The starting design was an 86-residue minibinder with three helices set against a largely helical patch of its target, a TrkA family potassium uptake protein from Erysipelotrichaceae (possibly a single domain of it).

Target sequence: MFKKSRAAYCVIGLGRFGSAVAQTLAENGQDLIIIDKDSDRVRELRYLTDYAYVINHLDQAALEEIGVGDCQVAIVAIGEEVSANILATLYCLNLKVPMVIAKANNKDMGCILEKIGAEVVYPEHEMGVRLANQLSNKKVIDYFSVTGNIDIAQLEAPRSFTGKVLKNLELRQKYGISIIAIQTKNGTIEEIDPNYVFEEGDIIIVIGSNENIHNFERSAAD

Starting design: DRRDRRDRRDRRDRRRAIRRALRAQLRSALRELFGDDDDDDERAIDNVVDAFFSDDDDESDDEFYAQIRSARDFLRLIRRRARRRR

The predicted pose of the binder on its target:
């Protein structure tokens, strides 16, 4: 009954998060399957792929027939029905999809999803935290996520760094971050000399975990 | 009609008993999967178990059956995963 796909990606749930994922994957040239129970949502996005399915009742057999088991990544983003989200996640895992990413609305749901073997994202929480950090931390000029746990941030060097040598600050040991570039009045330094001496007004570009960069900003903000 | 009222009550009582039994089985299976007695785990388990069930006494037969099927599928898959733990 269903047309079988060899797509690399599957997106289940085409709400705000799921539709953004599907559209971005398609814009990046990726082959994908899209699935939702709401025919209007599927119709709005069927220009992205031939493999667009309206499925009112999801079960493992339907997902297998569509070709979800051949996908490399499944994104499960059913927002309104927690039980459906968890079941769809379990079906994808049981079909041996190598990477299953599930949207969670809260910690309790995320805990269960992690225990069954999914990677979990909290899109609304993560965006809220990043927005608030951008708005409230005047030393952060720009912020960029590389992966789910690694970020790059452009920020003013703490005033306490002025006159000090980079290697003596022990940034990796103390804060778990690394400087990848220093922007000075004379230009940007991309080949970092451990003996570099900070000058007033220097801007640093750092890489590290979300948590480590945040802790650095808090600890060094004197 | 008195007979009709009794039949409706009996149906509701049976549905509540089935839900209660499935809730207990789901909770037990999830506890086995987690493997410890963290209080945060217990709250997560209770919230997820509650997501599978409605307390609507006026639900249709189709709604009840779908609910039970979903809960049984979840239970089956969770028990399979619990057996794979080392």

All structures and binding effects here were predicted by computation, not measured in a lab.

On binder helix 1, F34 lay against target C111, I112 and K115. On helix 2, R43, A44 and N47 gathered around target D108, while V48, A51 and F52 covered target V82, S83, I86, L87 and I112. Helix 3 put F74, L77 and I78 against target L90, with D73 and R81 supplying hydrogen bonds. Every substitution below was made in the binder, starting from the best design so far, the incumbent.

## Trial 1: I45V and S70W

I45 grazed target I112, and S70 grazed target L87. Predicted affinity declined steeply from the incumbent. The variant had no reliable placement on the target. Tryptophan may have been too large for position 70, though I45V could have contributed.

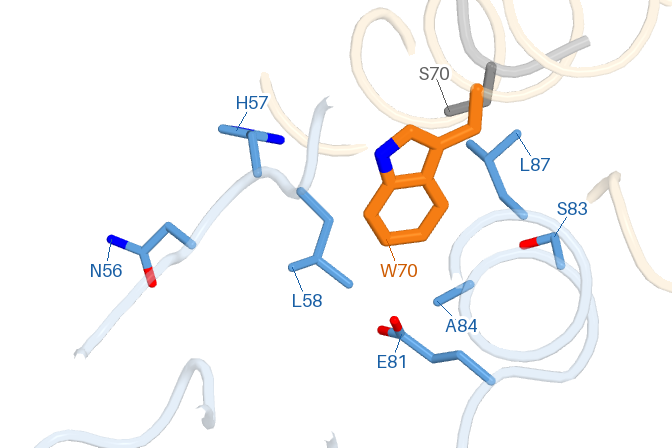
S70W near target S83, A84 and L87, with the old side chain gray, the new one orange and target residues blue. Throughout, dashed lines are the polar contacts of just the one model drawn; the text follows the consensus of the predictions, so the two can differ.

## Trial 2: F52Y and D73S

F52 rested on target S83 and L87, and D73 hydrogen-bonded to target Y91. Against the incumbent, the computed result was about equivalent, so neither substitution was kept. Y52 contacted target S83 and I86, while S73 only brushed L87 and Y91. The hydrogen bond looked dispensable, unless the tyrosine made up for it.

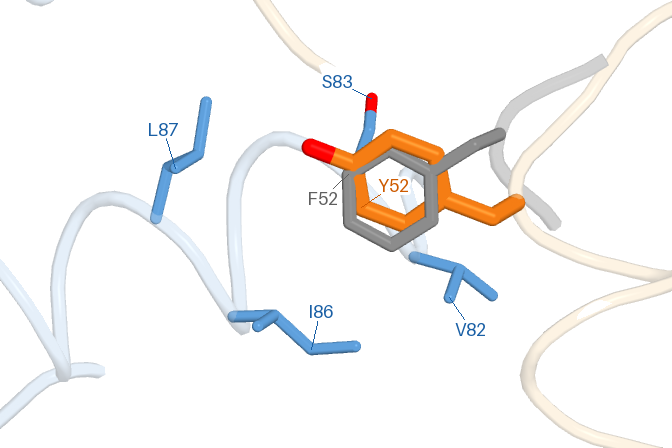
F52Y with target V82, S83, I86 and L87.

## Trial 3: R43Y and A44R

R43 formed a salt bridge with target D108, and A44 sat against target D108 and I112. Binding dropped, per the model. Y43 found no lasting contact, while R44 took over the salt bridge and added target C111. Relocating the charge apparently did not make up for losing R43 or crowding the alanine's site.

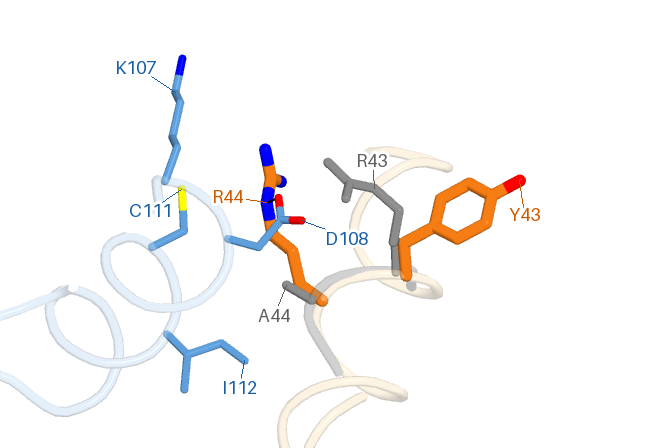
A44R and R43Y near target D108, C111 and I112.

## Trial 4: D41W and L77F

D41 skimmed target C111, and L77 nestled among target L90, Y91 and N94. The variant was predicted to be strongly affinity-lowering. No trustworthy pose emerged. A rigid ring may not have fitted where leucine did, but the tryptophan was also a suspect.

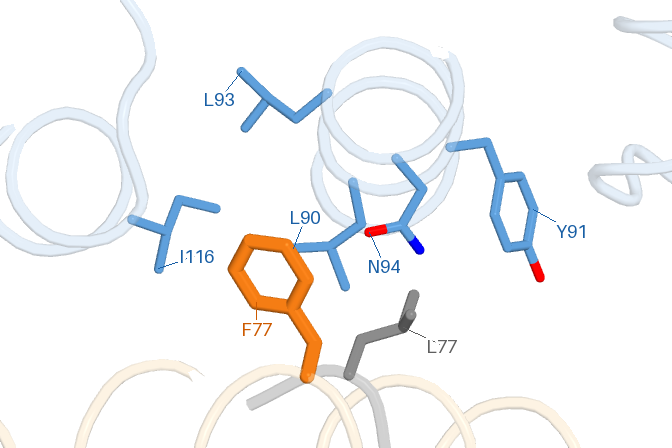
L77F among target L90, Y91 and N94.

## Trial 5: A44Y and S70V

A44 contacted target D108 and I112, while S70 sat at the edge of target L87. Modelled affinity fell below the incumbent's. Y44 also reached target C111 and K115, and V70 settled on S83 and L87. However, binder R43 lost its salt bridge, V48 left target I86, and F52 left target L87. The added bulk probably pushed helix 2 out of position.

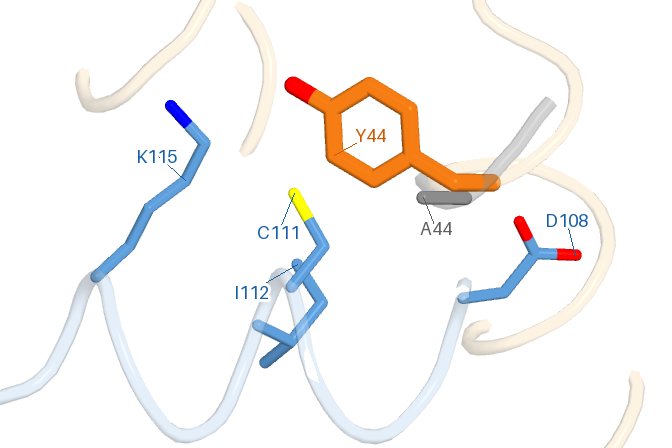
A44Y with target D108, C111, I112 and K115.

## Trial 6: V48I and R69Y

V48 lay on target I86 and I112, and R69 brushed target H57. The pair computed worse than the incumbent. I48 kept the valine's partners and Y69 grazed target D59, but binder A44 lost touch with target I112. Isoleucine's extra carbon may have propped the helix away.

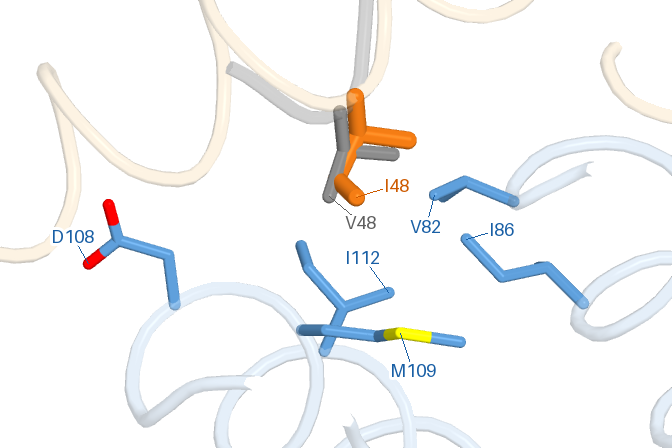
V48I beside target I86 and I112.

## Trial 7: F34Y and R43Y

F34 covered target C111, I112 and K115, and R43 paired with target D108. Binding fell sharply in the model. The variant could not be placed with confidence. R43Y had been less damaging in trial 3, which hinted that a hydroxyl was unwelcome at position 34, although there R44 had supplied a replacement charge.

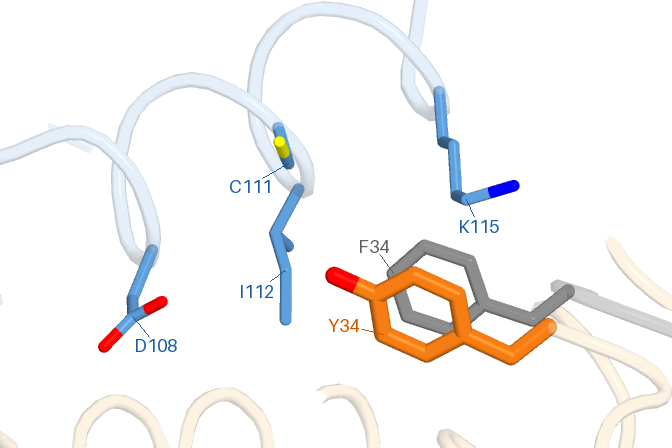
F34Y near target C111, I112 and K115.

## Trial 8: N47S and V48A

N47 hydrogen-bonded to target D108, and V48 spanned target I86 and I112. This variant was predicted to be affinity-enhancing and became the incumbent. S47 only grazed target D108 and A48 retained just I112, yet binder A44 gained target C111 and F52 gained target I86. Together, the smaller side chains plausibly let helix 2 sit closer.

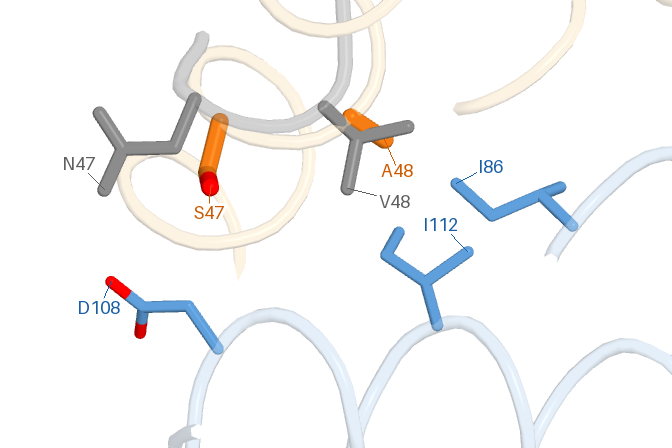
V48A and N47S with target I86, D108 and I112.

## Trial 9: L33M and D37N

L33 leaned on target K115, while D37, in a loop, had no stable partner. Predicted affinity showed no real departure from the incumbent, which stayed. M33 kept the contact and N37 remained free. Either greasy side chain could presumably lie along the lysine's carbon chain.

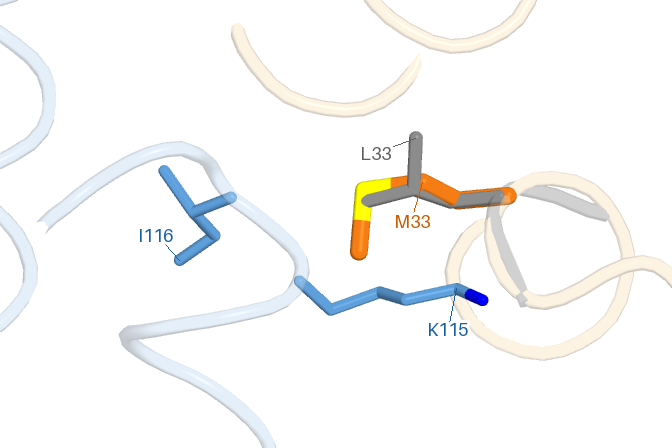
L33M next to target K115 and I116.

## Trial 10: F34Q and R43H

F34 lay across target C111, I112 and K115, and R43 rested on target D108, by now without a salt bridge. The computed result was far worse than the incumbent. H43 hydrogen-bonded to target D108, but Q34 retained only K115. Binder L33 also lost target K115, and R81 stopped resting on target I116. Stripping the nonpolar cover from target C111 and I112 was the likelier cause.

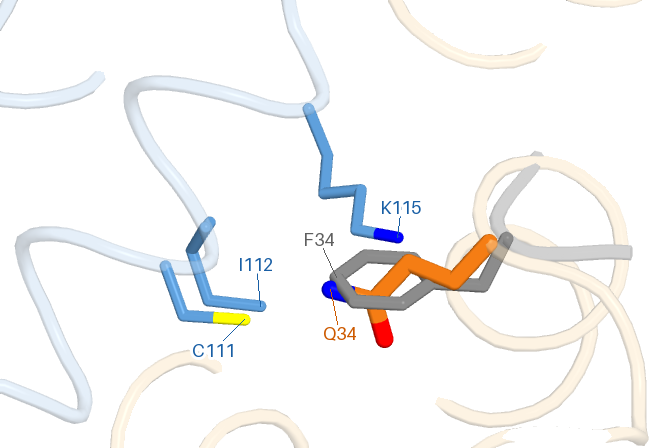
F34Q with target C111, I112 and K115.

## Trial 11: D37E and D73Y

D37 had no regular contact, and D73 hydrogen-bonded to target Y91. Modelled binding dropped a long way. E37 stayed free and Y73 merely skimmed target L87 and Y91, while binder L77 and R80 both lost target N94. Since serine had given up the same hydrogen bond without a net penalty, tyrosine's bulk shifting helix 3 seemed the better explanation.

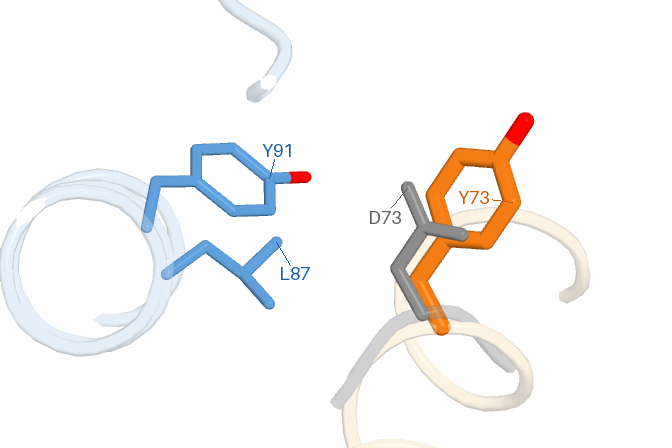
D73Y near target L87 and Y91.

## Trial 12: S70A and R80Q

S70 grazed target L87, and R80 hydrogen-bonded to target N94. The variant came out as affinity-enhancing in the prediction, and both substitutions were carried forward. A70 and Q80 only brushed those same residues, so the contacts did not explain the gain. Alanine's preference for helices may have helped, as might one less positive charge near target K96.

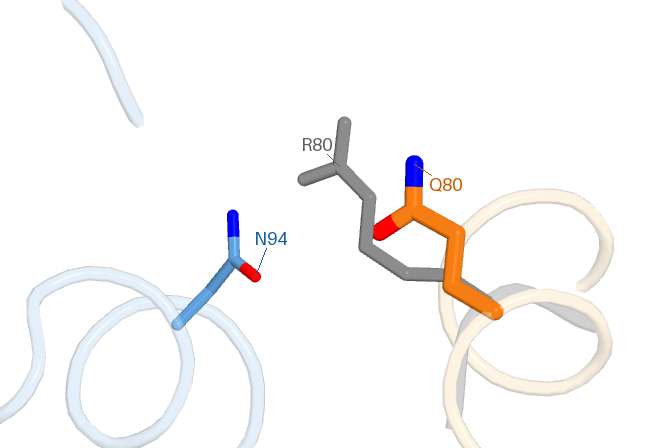
R80Q beside target N94.

## Trial 13: L33D and A44F

L33 rested on target K115, and A44 on target D108, C111 and I112. Predicted affinity declined from the incumbent. D33 made no lasting contact, while F44 added target K115, which also formed a salt bridge with binder D41. Binder F34 lost target C111, and R81 lost target L93. A large residue at 44 may again have displaced its neighbors, with the missing leucine adding to the cost.

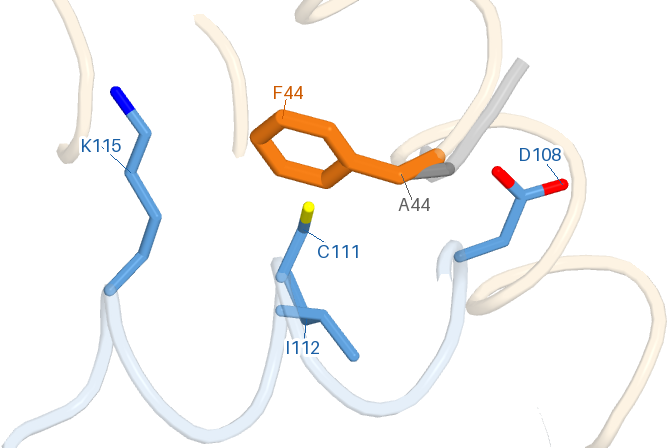
A44F with target D108, C111, I112 and K115.

## Trial 14: F52R and R81F

F52 covered target S83, I86 and L87. R81 lay on target L93 and I116 and hydrogen-bonded to the latter's backbone. The pair computed far worse than the incumbent. There was no dependable pose. Forcing a charge onto the hydrophobic patch under position 52 was a plausible cause, though the ring at 81 could not be cleared.

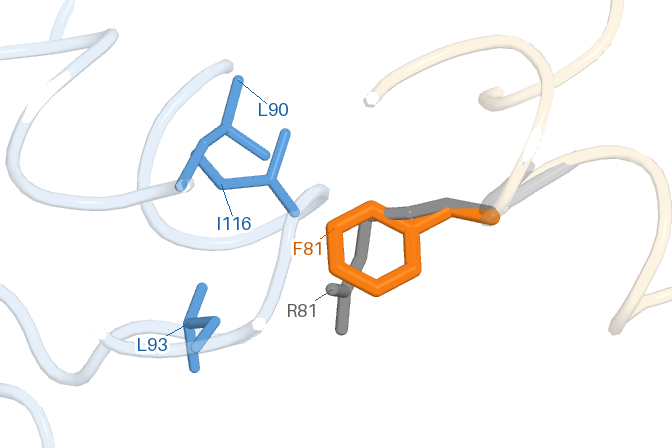
R81F, with the variant laid onto the earlier design's pose, near target L90, L93 and I116.

## Trial 15: A48V and A51G

A48 touched target I112, and A51 touched target V82. Binding dropped heavily, per the model. V48 regained target I86, but binder F52 lost it, R43 left target D108, and G51 only skimmed target V82 and S83. Valine probably undid the close fit, while glycine removed a useful methyl group and may have loosened the helix.

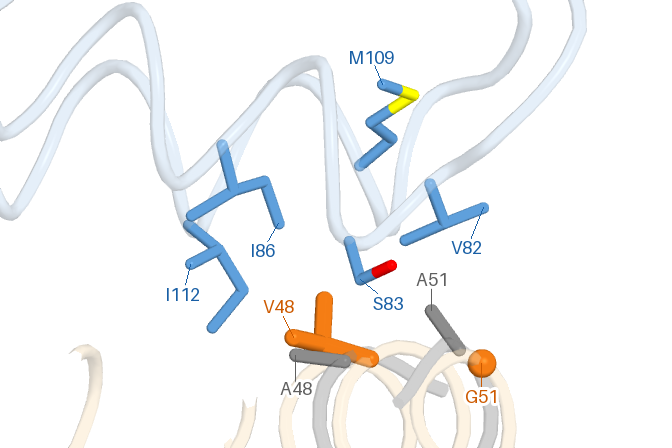
A48V and A51G with target V82, S83, I86 and I112.

## Trial 16: V49I and R81I

V49 had no persistent target contact, while R81 contacted target L93 and I116, including that backbone hydrogen bond. The variant was predicted to be affinity-enhancing and took over as the incumbent. I49 stayed off the target, and I81 rested on target I116 alone. A compact hydrophobe may have suited this nonpolar spot better than arginine, though I49 could have helped within the binder.

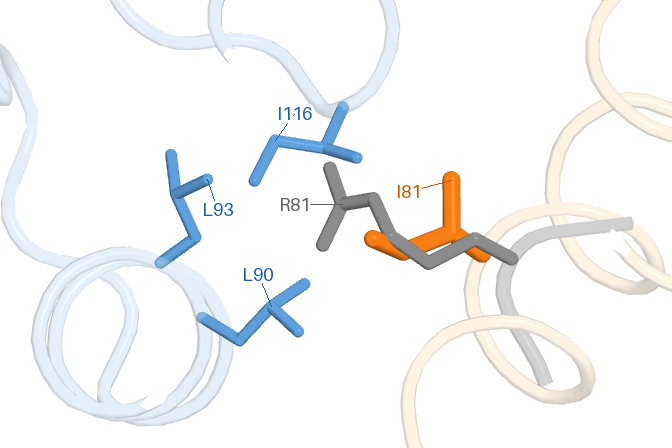
R81I near target L90, L93 and I116.

## Trial 17: L33I and I78T

L33 leaned on target K115, and I78 by now only grazed target L90 and I116. Computed affinity stayed level with the incumbent, and neither substitution was adopted. I33 kept its contact while T78 had none that lasted, suggesting that position 78 contributed little directly.

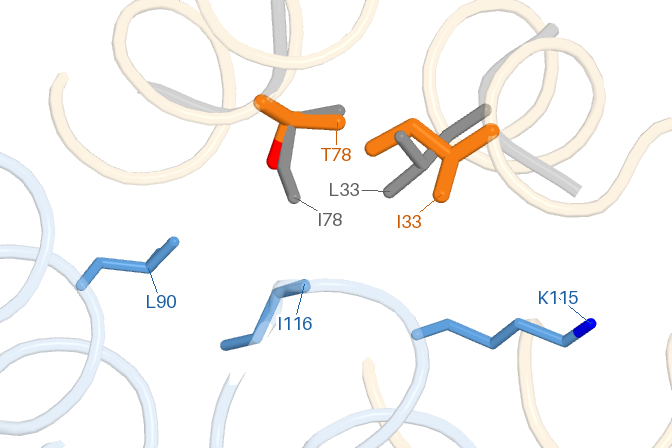
L33I and I78T with target L90, K115 and I116.

## Trial 18: F52Y and R84W

F52 sat on target S83, I86 and L87, and R84 lay near the like-charged target K96. The prediction was far worse than for the incumbent. No convincing pose was found. F52Y had been tolerated in trial 2, which pointed toward the tryptophan, but the interface had since changed and might no longer have accommodated a hydroxyl.

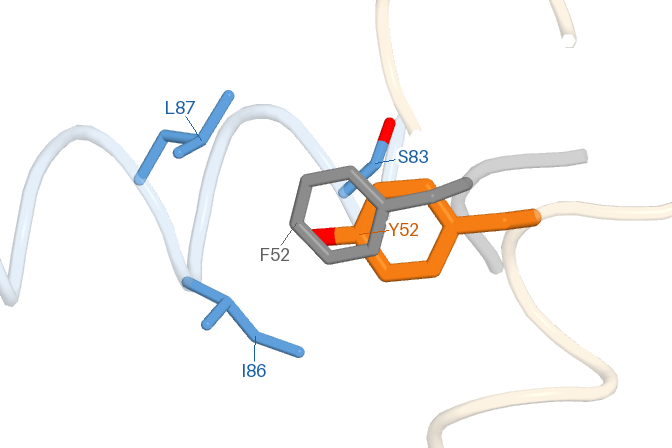
F52Y with target S83, I86 and L87.

## The resulting design

The overall best was the trial 16 design, carrying N47S, V48A, V49I, S70A, R80Q and R81I. It was predicted to bind far better than the start, with a confidently modelled interface.

Final design: DRRDRRDRRDRRDRRRAIRRALRAQLRSALRELFGDDDDDDERAIDSAIDAFFSDDDDESDDEFYAQIRAARDFLRLIRQIARRRR

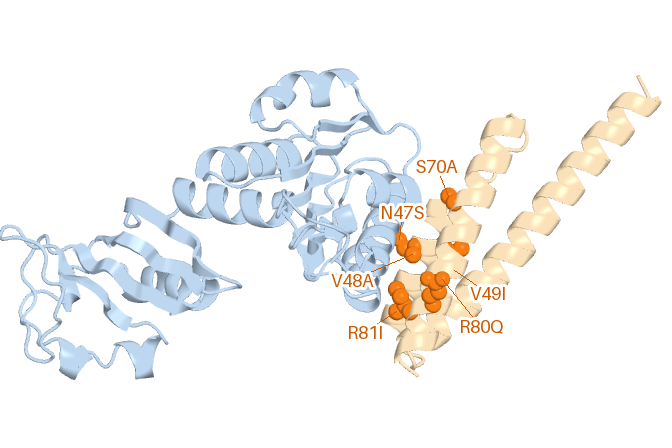
The whole final complex, with the target pale blue, the binder pale orange and side chains that differ from the start as orange spheres.

The predictions favored a close, mostly nonpolar fit, though substitutions always came in pairs, so single-position preferences remained inferences. Binder F34 covered target C111, I112 and K115, and F52 covered target S83, I86 and L87. Binder F74 and L77 held the surface around target L90, and I81 met target I116. Leucine, methionine or isoleucine at binder position 33 all served against target K115.

Between these anchors, the predictions favored small side chains: alanine at binder positions 44, 48, 51 and 70, and serine at 47. Binder R43 stayed against target D108 and D73 still hydrogen-bonded to target Y91, but each gain came despite giving up a hydrogen bond. The things to avoid were bulk at 44, 48, 70 or 73, polar replacements for F34, a charge at 52 and glycine at 51. Extra contact from one larger side chain repeatedly came with losses for its neighbors and weaker predicted binding.